# Tuning a minibinder against a DUF222 domain-containing protein

The target, a DUF222 domain-containing protein from Geodermatophilaceae (possibly just one domain of it): MGHAAIIVAERKALLARTESLVREFHPALPAGTVIRAVTRCRAELLRAGVRRGPAGITEARVRAHLDRTAADIGGVRVGGDSPVSRPTAPG

The starting design, an 89-residue minibinder: NKAKQKFYNILKIILFSLSDEEQIIFSEVFEKEFKKSEKKNSKLTEKEELEIFYKVLSTFFKTLERFGKEKGINISHYKFFKSIFDLIQ

Predicted complex (target, then binder):
Amino acid sequence: MGHAAIIVAERKALLARTESLVREFHPALPAGTVIRAVTRCRAELLRAGVRRGPAGITEARVRAHLDRTAADIGGVRVGGDSPVSRPTAPG
Amino acid sequence: NKAKQKFYNILKIILFSLSDEEQIIFSEVFEKEFKKSEKKNSKLTEKEELEIFYKVLSTFFKTLERFGKEKGINISHYKFFKSIFDLIQ
């Protein structure tokens, strides 16, 4: 399998996984929100040097992020702060 | 449904017209534009999100075209994908 074909297959896999994520989080999250998260996560993985197989890793990370975002929209909150950014202890 | 298909077409353009390095740069620009729009409007509609996607992608292709002309770099594949992008808006 040629190098270019591997790149194309990986990008097709990411597209398919993104379509699944959009369906999974509809209507709680708009499609644009899901796609934004995918492009951001993919860019982070590329910067980290993850160039082979990032589609599955991207999907897993995006799903975790989107689960948290959807819970925030659904009114499940703790303290009114960001979901996981800080300990409650004074700084 | 039409908005969802437009988002998928935009994602296809990003994935298949940009190199890995260009996708990293695009993501940085894209996040800046979204944060700016979120400050003006605390919650964006699906149409507003799509407009931001189109704006950033269009600006990015125009920048690549100008850069390619200045440096004499072959940008024919970006022109092809930009023409598809312009048709699907």

The site was mostly helical. The target offered a nonpolar patch around Leu14, Leu15 and Ile35, a stretch of small residues from Pro30 to Thr33, and an arginine-rich surface including Arg11, Arg36, Arg40, Arg42, Arg47 and Arg51. Binder helix 1 lay over the nonpolar patch, helix 2 faced the arginines with acidic side chains, and helix 3 reached the small residues.

All structures and binding changes here came from computation, not from experiment. A script chose the substitutions, and each trial was built on and compared with the best design so far.

## Helix 2 and the arginines

Trial 1 was E31D, and the complex showed impaired predicted binding. Binder Glu31 had rested against target Arg36 and Arg40, forming a salt bridge with Arg36. Aspartate, with the same charge but one methylene fewer, made only a salt bridge with Arg40, so lost reach was a plausible cause. Some helix 1 contacts also disappeared, while helix 2 gained others. The starting design stayed.

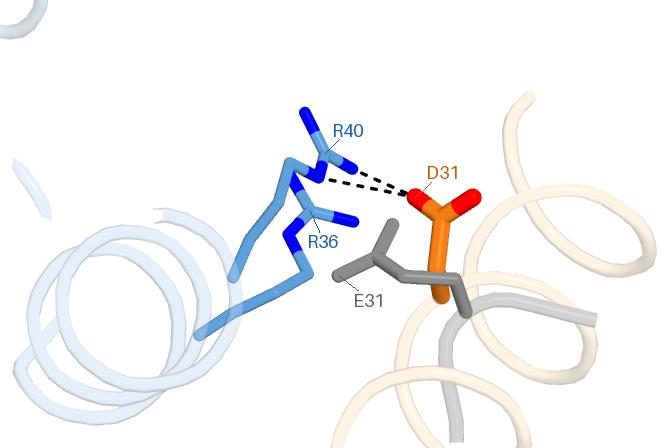
E31D beside target Arg36 and Arg40, with the old side chain in gray, the new one in orange and target residues in blue. Each close-up shows one of several predicted models, with close polar atoms joined by dashes; the text goes by what most predictions agree on, which may be fewer bonds.

With Q23H in trial 2, the binder was predicted to bind more tightly. Binder Gln23 had simply hydrogen-bonded to target Arg42. Histidine kept that bond, added one to the backbone of target Thr39, and fitted against Arg42, Ala43 and Leu46. The ring probably helped by combining polar atoms with a flat packing surface. Q23H was carried forward.

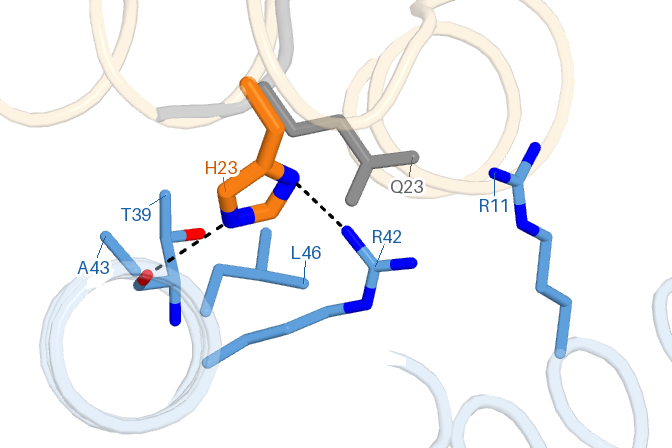
Q23H among target Thr39, Arg42, Ala43 and Leu46.

## Helix 1 and the target's first helix

Trial 3 made F16M+S83A, and the modelled hold on the target was tighter. Binder Met16 lay against target Arg11 and Lys12, as phenylalanine had, while position 83 in helix 4 had no lasting target contact before or after. The contacts did not explain the gain, and neither substitution was tested alone. Both were kept.

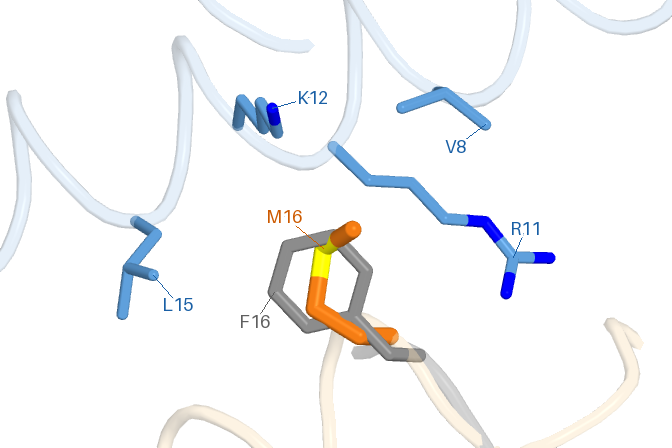
F16M near target Val8, Arg11, Lys12 and Leu15.

Following L15F in trial 4, predicted binding weakened. Binder Leu15 had nestled against target Leu14 and Leu15, and phenylalanine additionally reached Thr18 and Val38. Touching more of the target did not mean fitting it better, perhaps because the rigid ring suited this spot less well than an aliphatic chain. Leucine stayed.

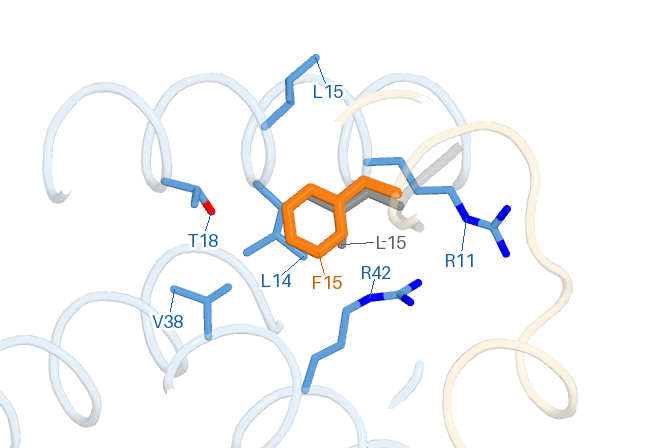
L15F facing target Leu14, Leu15, Thr18 and Val38.

## Helix 3 around target Gly32

Once E49Q was introduced in trial 5, the binder was expected to bind more tightly. Like glutamate, binder Gln49 touched target Pro30 and Gly32 and hydrogen-bonded to the Gly32 backbone, but it also bonded to Thr33. An amide can donate as well as accept hydrogen bonds, which may suit this uncharged stretch. Binder Glu46 also picked up contacts with target Pro30 and Ala31. This became the best design so far.

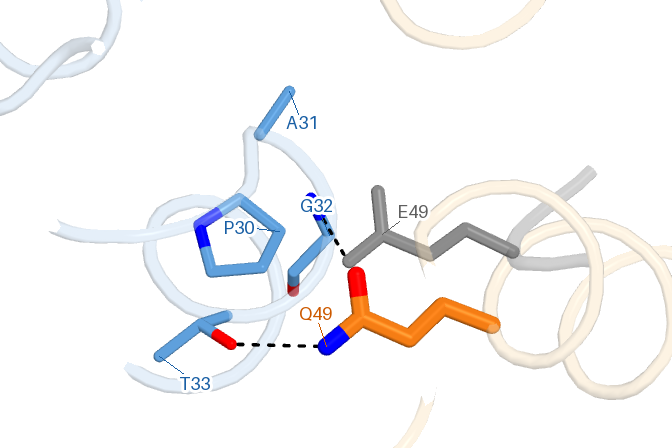
E49Q beside target Pro30, Ala31, Gly32 and Thr33.

The substitution in trial 6 was F53Y, and the computed hold was looser. Binder Phe53 had covered target Gly32 and Ile35. Tyrosine did too, adding hydrogen bonds to the backbone of Gly32 and Arg36, while binder Glu46 lost its bond to target Ala31. Stripping water from the hydroxyl may have cost more than the new bonds repaid. Phenylalanine was retained.

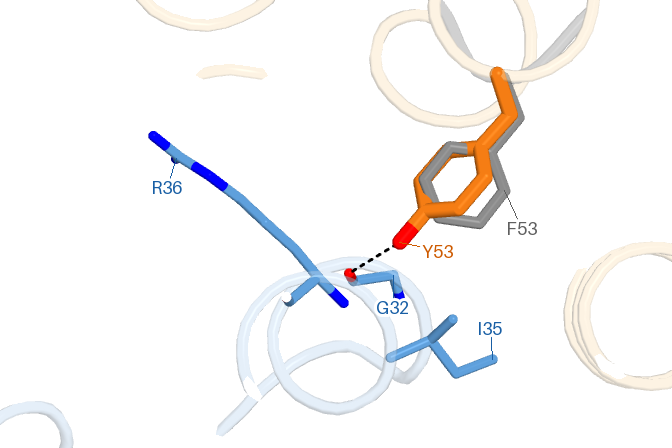
F53Y against target Gly32, Ile35 and Arg36.

## Helix 2 along target Arg36 and Arg40

After F34L in trial 7, the complex showed poorer predicted binding. Both side chains touched target Arg36, but that arginine lost its packing with binder Glu31 and instead met binder Phe53. An aromatic face may support arginine better than the smaller leucine does. The substitution was dropped.

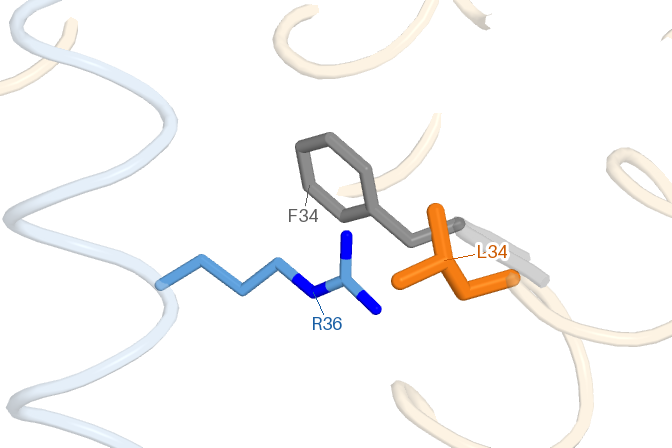
F34L next to target Arg36.

With E31Q in trial 8, the binder was predicted to bind more loosely. In the best design so far, binder Glu31 formed salt bridges with target Arg36 and Arg40. Glutamine, similar in length but neutral, merely leaned on Arg40, suggesting that the charge mattered. It was not kept.

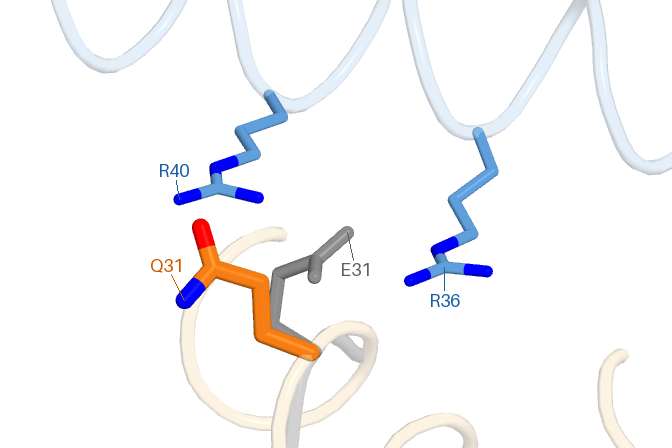
E31Q with target Arg36 and Arg40.

Trial 9 repeated E31D on the updated design, and the modelled hold was again looser. This time binder Asp31 preserved the salt bridges to target Arg36 and Arg40 but lost the packing against them. Together, the variants suggested that this position needed both charge and length, and Glu31 stayed.

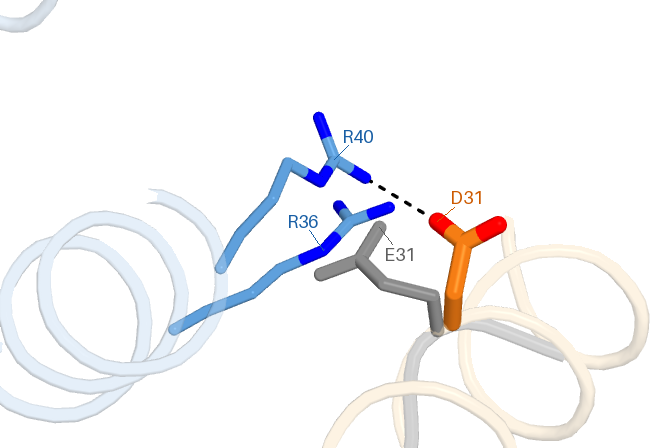
E31D with target Arg36 and Arg40.

## Helix 1 over the nonpolar patch

Following L15I in trial 10, predicted binding was about the same. Binder Ile15 kept contact with target Leu14, gave up target Leu15, and met Arg11, to which its backbone also hydrogen-bonded. Binder Glu46 lost its target contacts. An aliphatic side chain of equal size seemed tolerated, but the substitution was not carried forward.

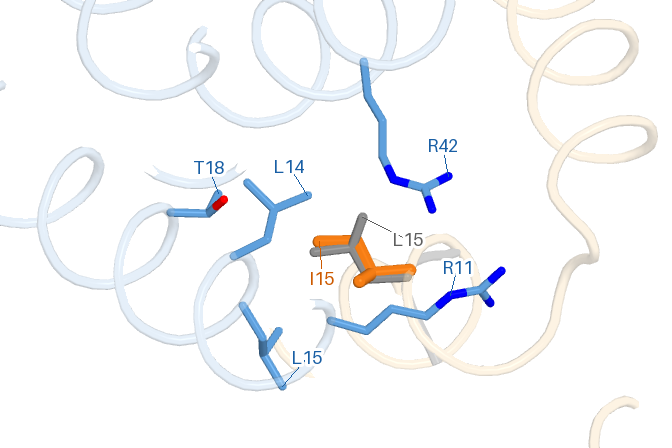
L15I near target Arg11, Leu14 and Leu15.

Once L11K was made in trial 11, the binder was expected to bind far more loosely. Binder Leu11 had sat among target Leu15, Thr18 and Ile35. Lysine kept those neighbors and added a salt bridge to target Glu19, while binder Tyr8 lost contact with target Glu19 and Val22, and binder Glu31 lost its bridge to target Arg40. The new ion pair probably could not pay for placing a charge in nonpolar surroundings. Leu11 stayed.

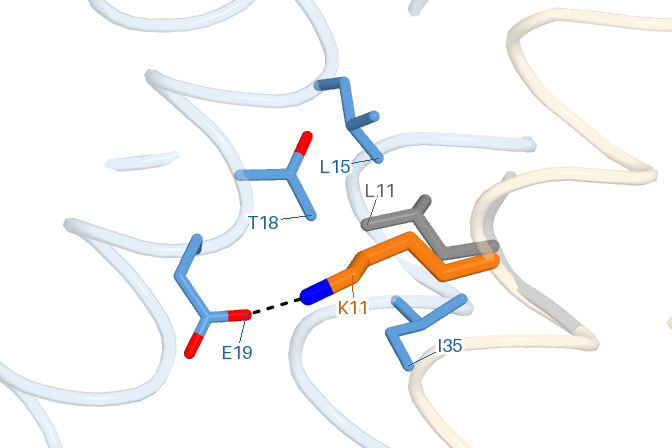
L11K among target Leu15, Thr18, Glu19 and Ile35.

Trial 12 made K4L+E38Q, and the computed hold was neither clearly tighter nor looser. Binder Lys4 had only grazed target Val22, and leucine just brushed Val22 and Ala31. On helix 2, binder Gln38 traded a salt bridge with target Arg36 for a faint contact. Both positions looked tolerant, although opposing effects could have cancelled. Neither substitution was kept.

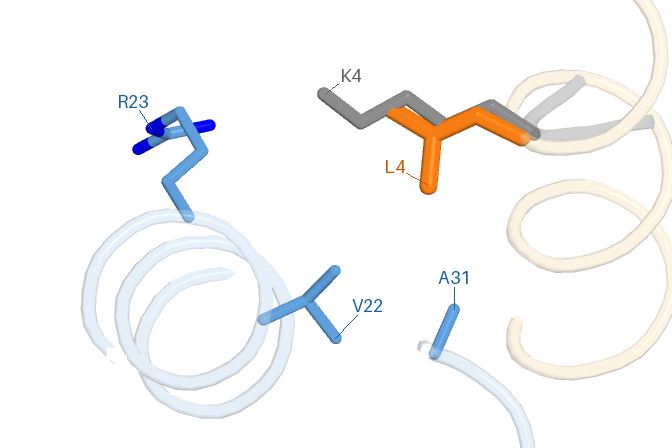
K4L near target Val22, Arg23 and Ala31.

Following L15H+E38F in trial 13, predicted binding was greatly impaired. Binder His15 still touched target Leu14 and Leu15 and added a hydrogen bond to Thr18. Binder Phe38 lost the salt bridge to target Arg36 and found no stable replacement. A polar ring in the nonpolar patch and the missing charge were both plausible causes, but their shares could not be separated. The pair was discarded.

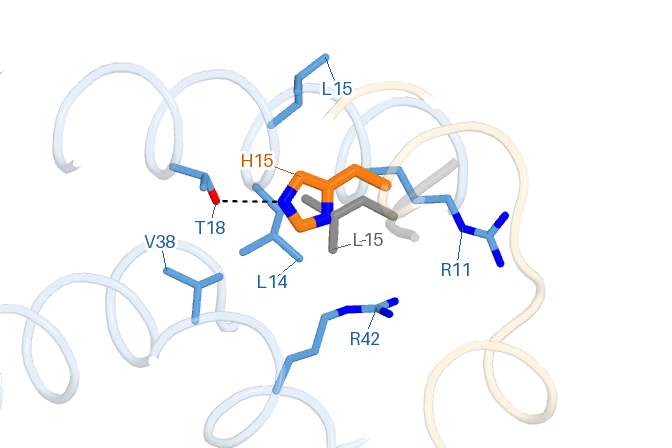
L15H facing target Leu14, Leu15 and Thr18.

## Helices 2 and 3 from target Gly32 to Thr39

With F30M in trial 14, the binder was predicted to bind more tightly. Binder Phe30 had touched target Arg36, whereas methionine reached Thr39 as well. Binder Ile14, Gln49 and Phe53 gained contacts with target Thr39, the Thr33 backbone and Arg36, respectively, though binder Glu31 and Glu46 lost some. The flexible chain may have let the neighboring helices settle better. F30M joined the best design so far.

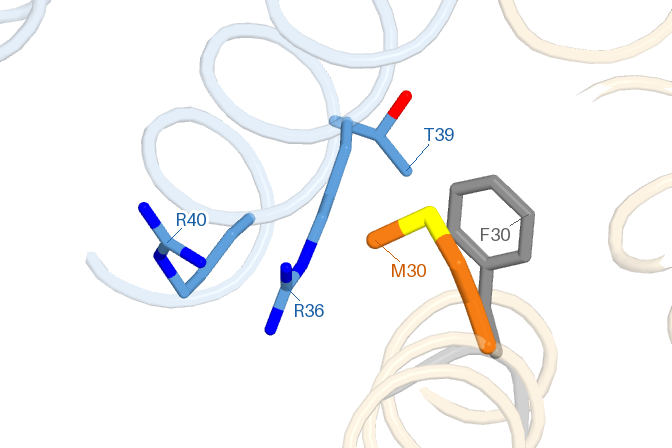
F30M beside target Arg36, Thr39 and Arg40.

Trial 15 combined K12I+F53Y, and the modelled hold was looser. Binder Lys12 had scarcely reached target Leu15, whereas isoleucine lay against target Leu15, Thr18 and Ile35. Binder Tyr53 bonded to the backbone of target Gly32 and Arg36 but lost its packing with Ile35 and Arg36. Binder Tyr8 also replaced Phe7 on target Ala31, Gly32 and Ile35, suggesting a shift of helix 1. This trial alone could not assign the blame, and both substitutions were dropped.

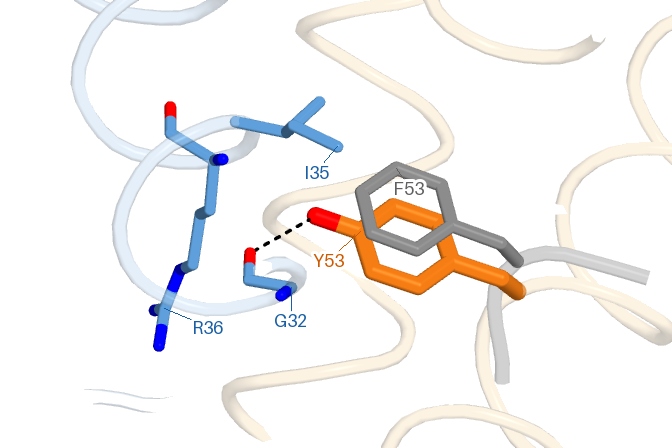
F53Y, from K12I+F53Y, with target Gly32, Ile35 and Arg36.

After F53Y alone in trial 16, the complex again showed weaker predicted binding. Binder Tyr53 made the same trade of packing for backbone hydrogen bonds, and Tyr8 again displaced Phe7. The rearrangement therefore did not require K12I. Phe53 stayed.

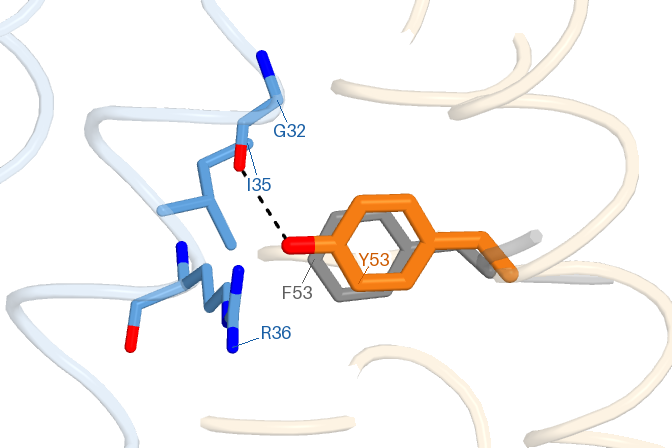
F53Y beside target Gly32, Ile35 and Arg36.

With I13Q+F53Y in trial 17, the binder was expected to bind more loosely. Binder position 13 had no persistent target contact as either residue, while the changes at Tyr53, Tyr8 and Phe7 recurred. Given its results alone, F53Y was the likely cause, and I13Q did not rescue it. Neither was kept.

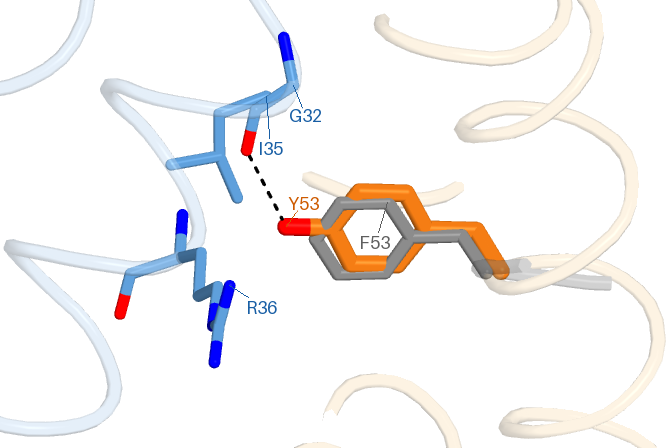
F53Y, from I13Q+F53Y, with target Gly32, Ile35 and Arg36.

## The whole interface

The overall best design came from trial 14 and carried F16M+Q23H+F30M+E49Q+S83A. It was predicted to bind far better than the start, with a confidently modelled interface.

Its sequence: NKAKQKFYNILKIILMSLSDEEHIIFSEVMEKEFKKSEKKNSKLTEKEQLEIFYKVLSTFFKTLERFGKEKGINISHYKFFKAIFDLIQ

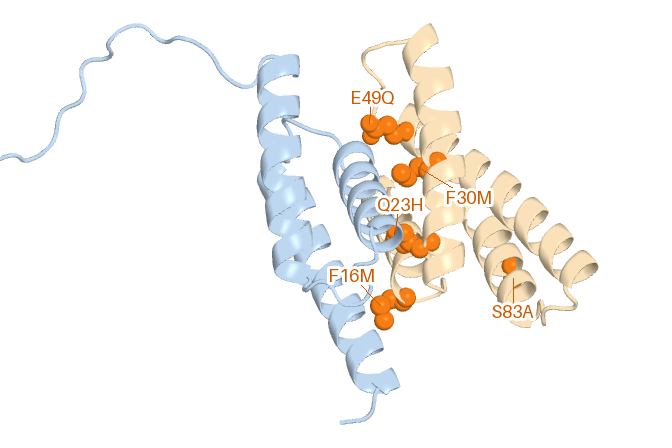
The final complex, with the target in pale blue, the binder in pale orange and side chains that differ from the start as orange spheres.

Over the target's nonpolar patch, the predictions favored aliphatic binder residues: leucine at 11, and leucine or isoleucine at 15. Near target Gly32, they preferred phenylalanine at binder position 53 and a neutral amide at 49. Along the arginines, they favored binder His23, flexible Met30, aromatic Phe34, and the charge and reach of Glu31. Binder Met16 was supported only together with Ala83. Binder Asp20, Glu21 and Glu28 supplied further salt bridges, and Phe7 and Tyr8 further packing, but none of these was varied.

The predictions argued against lysine at binder position 11, a ring at 15, a shorter or neutral residue at 31, leucine at 34 and tyrosine at 53. Overall, they favored nonpolar side chains that fitted the nonpolar surface, with polar groups kept for the arginines and the stretch around target Thr33, even when a polar substitution elsewhere offered an extra hydrogen bond or salt bridge.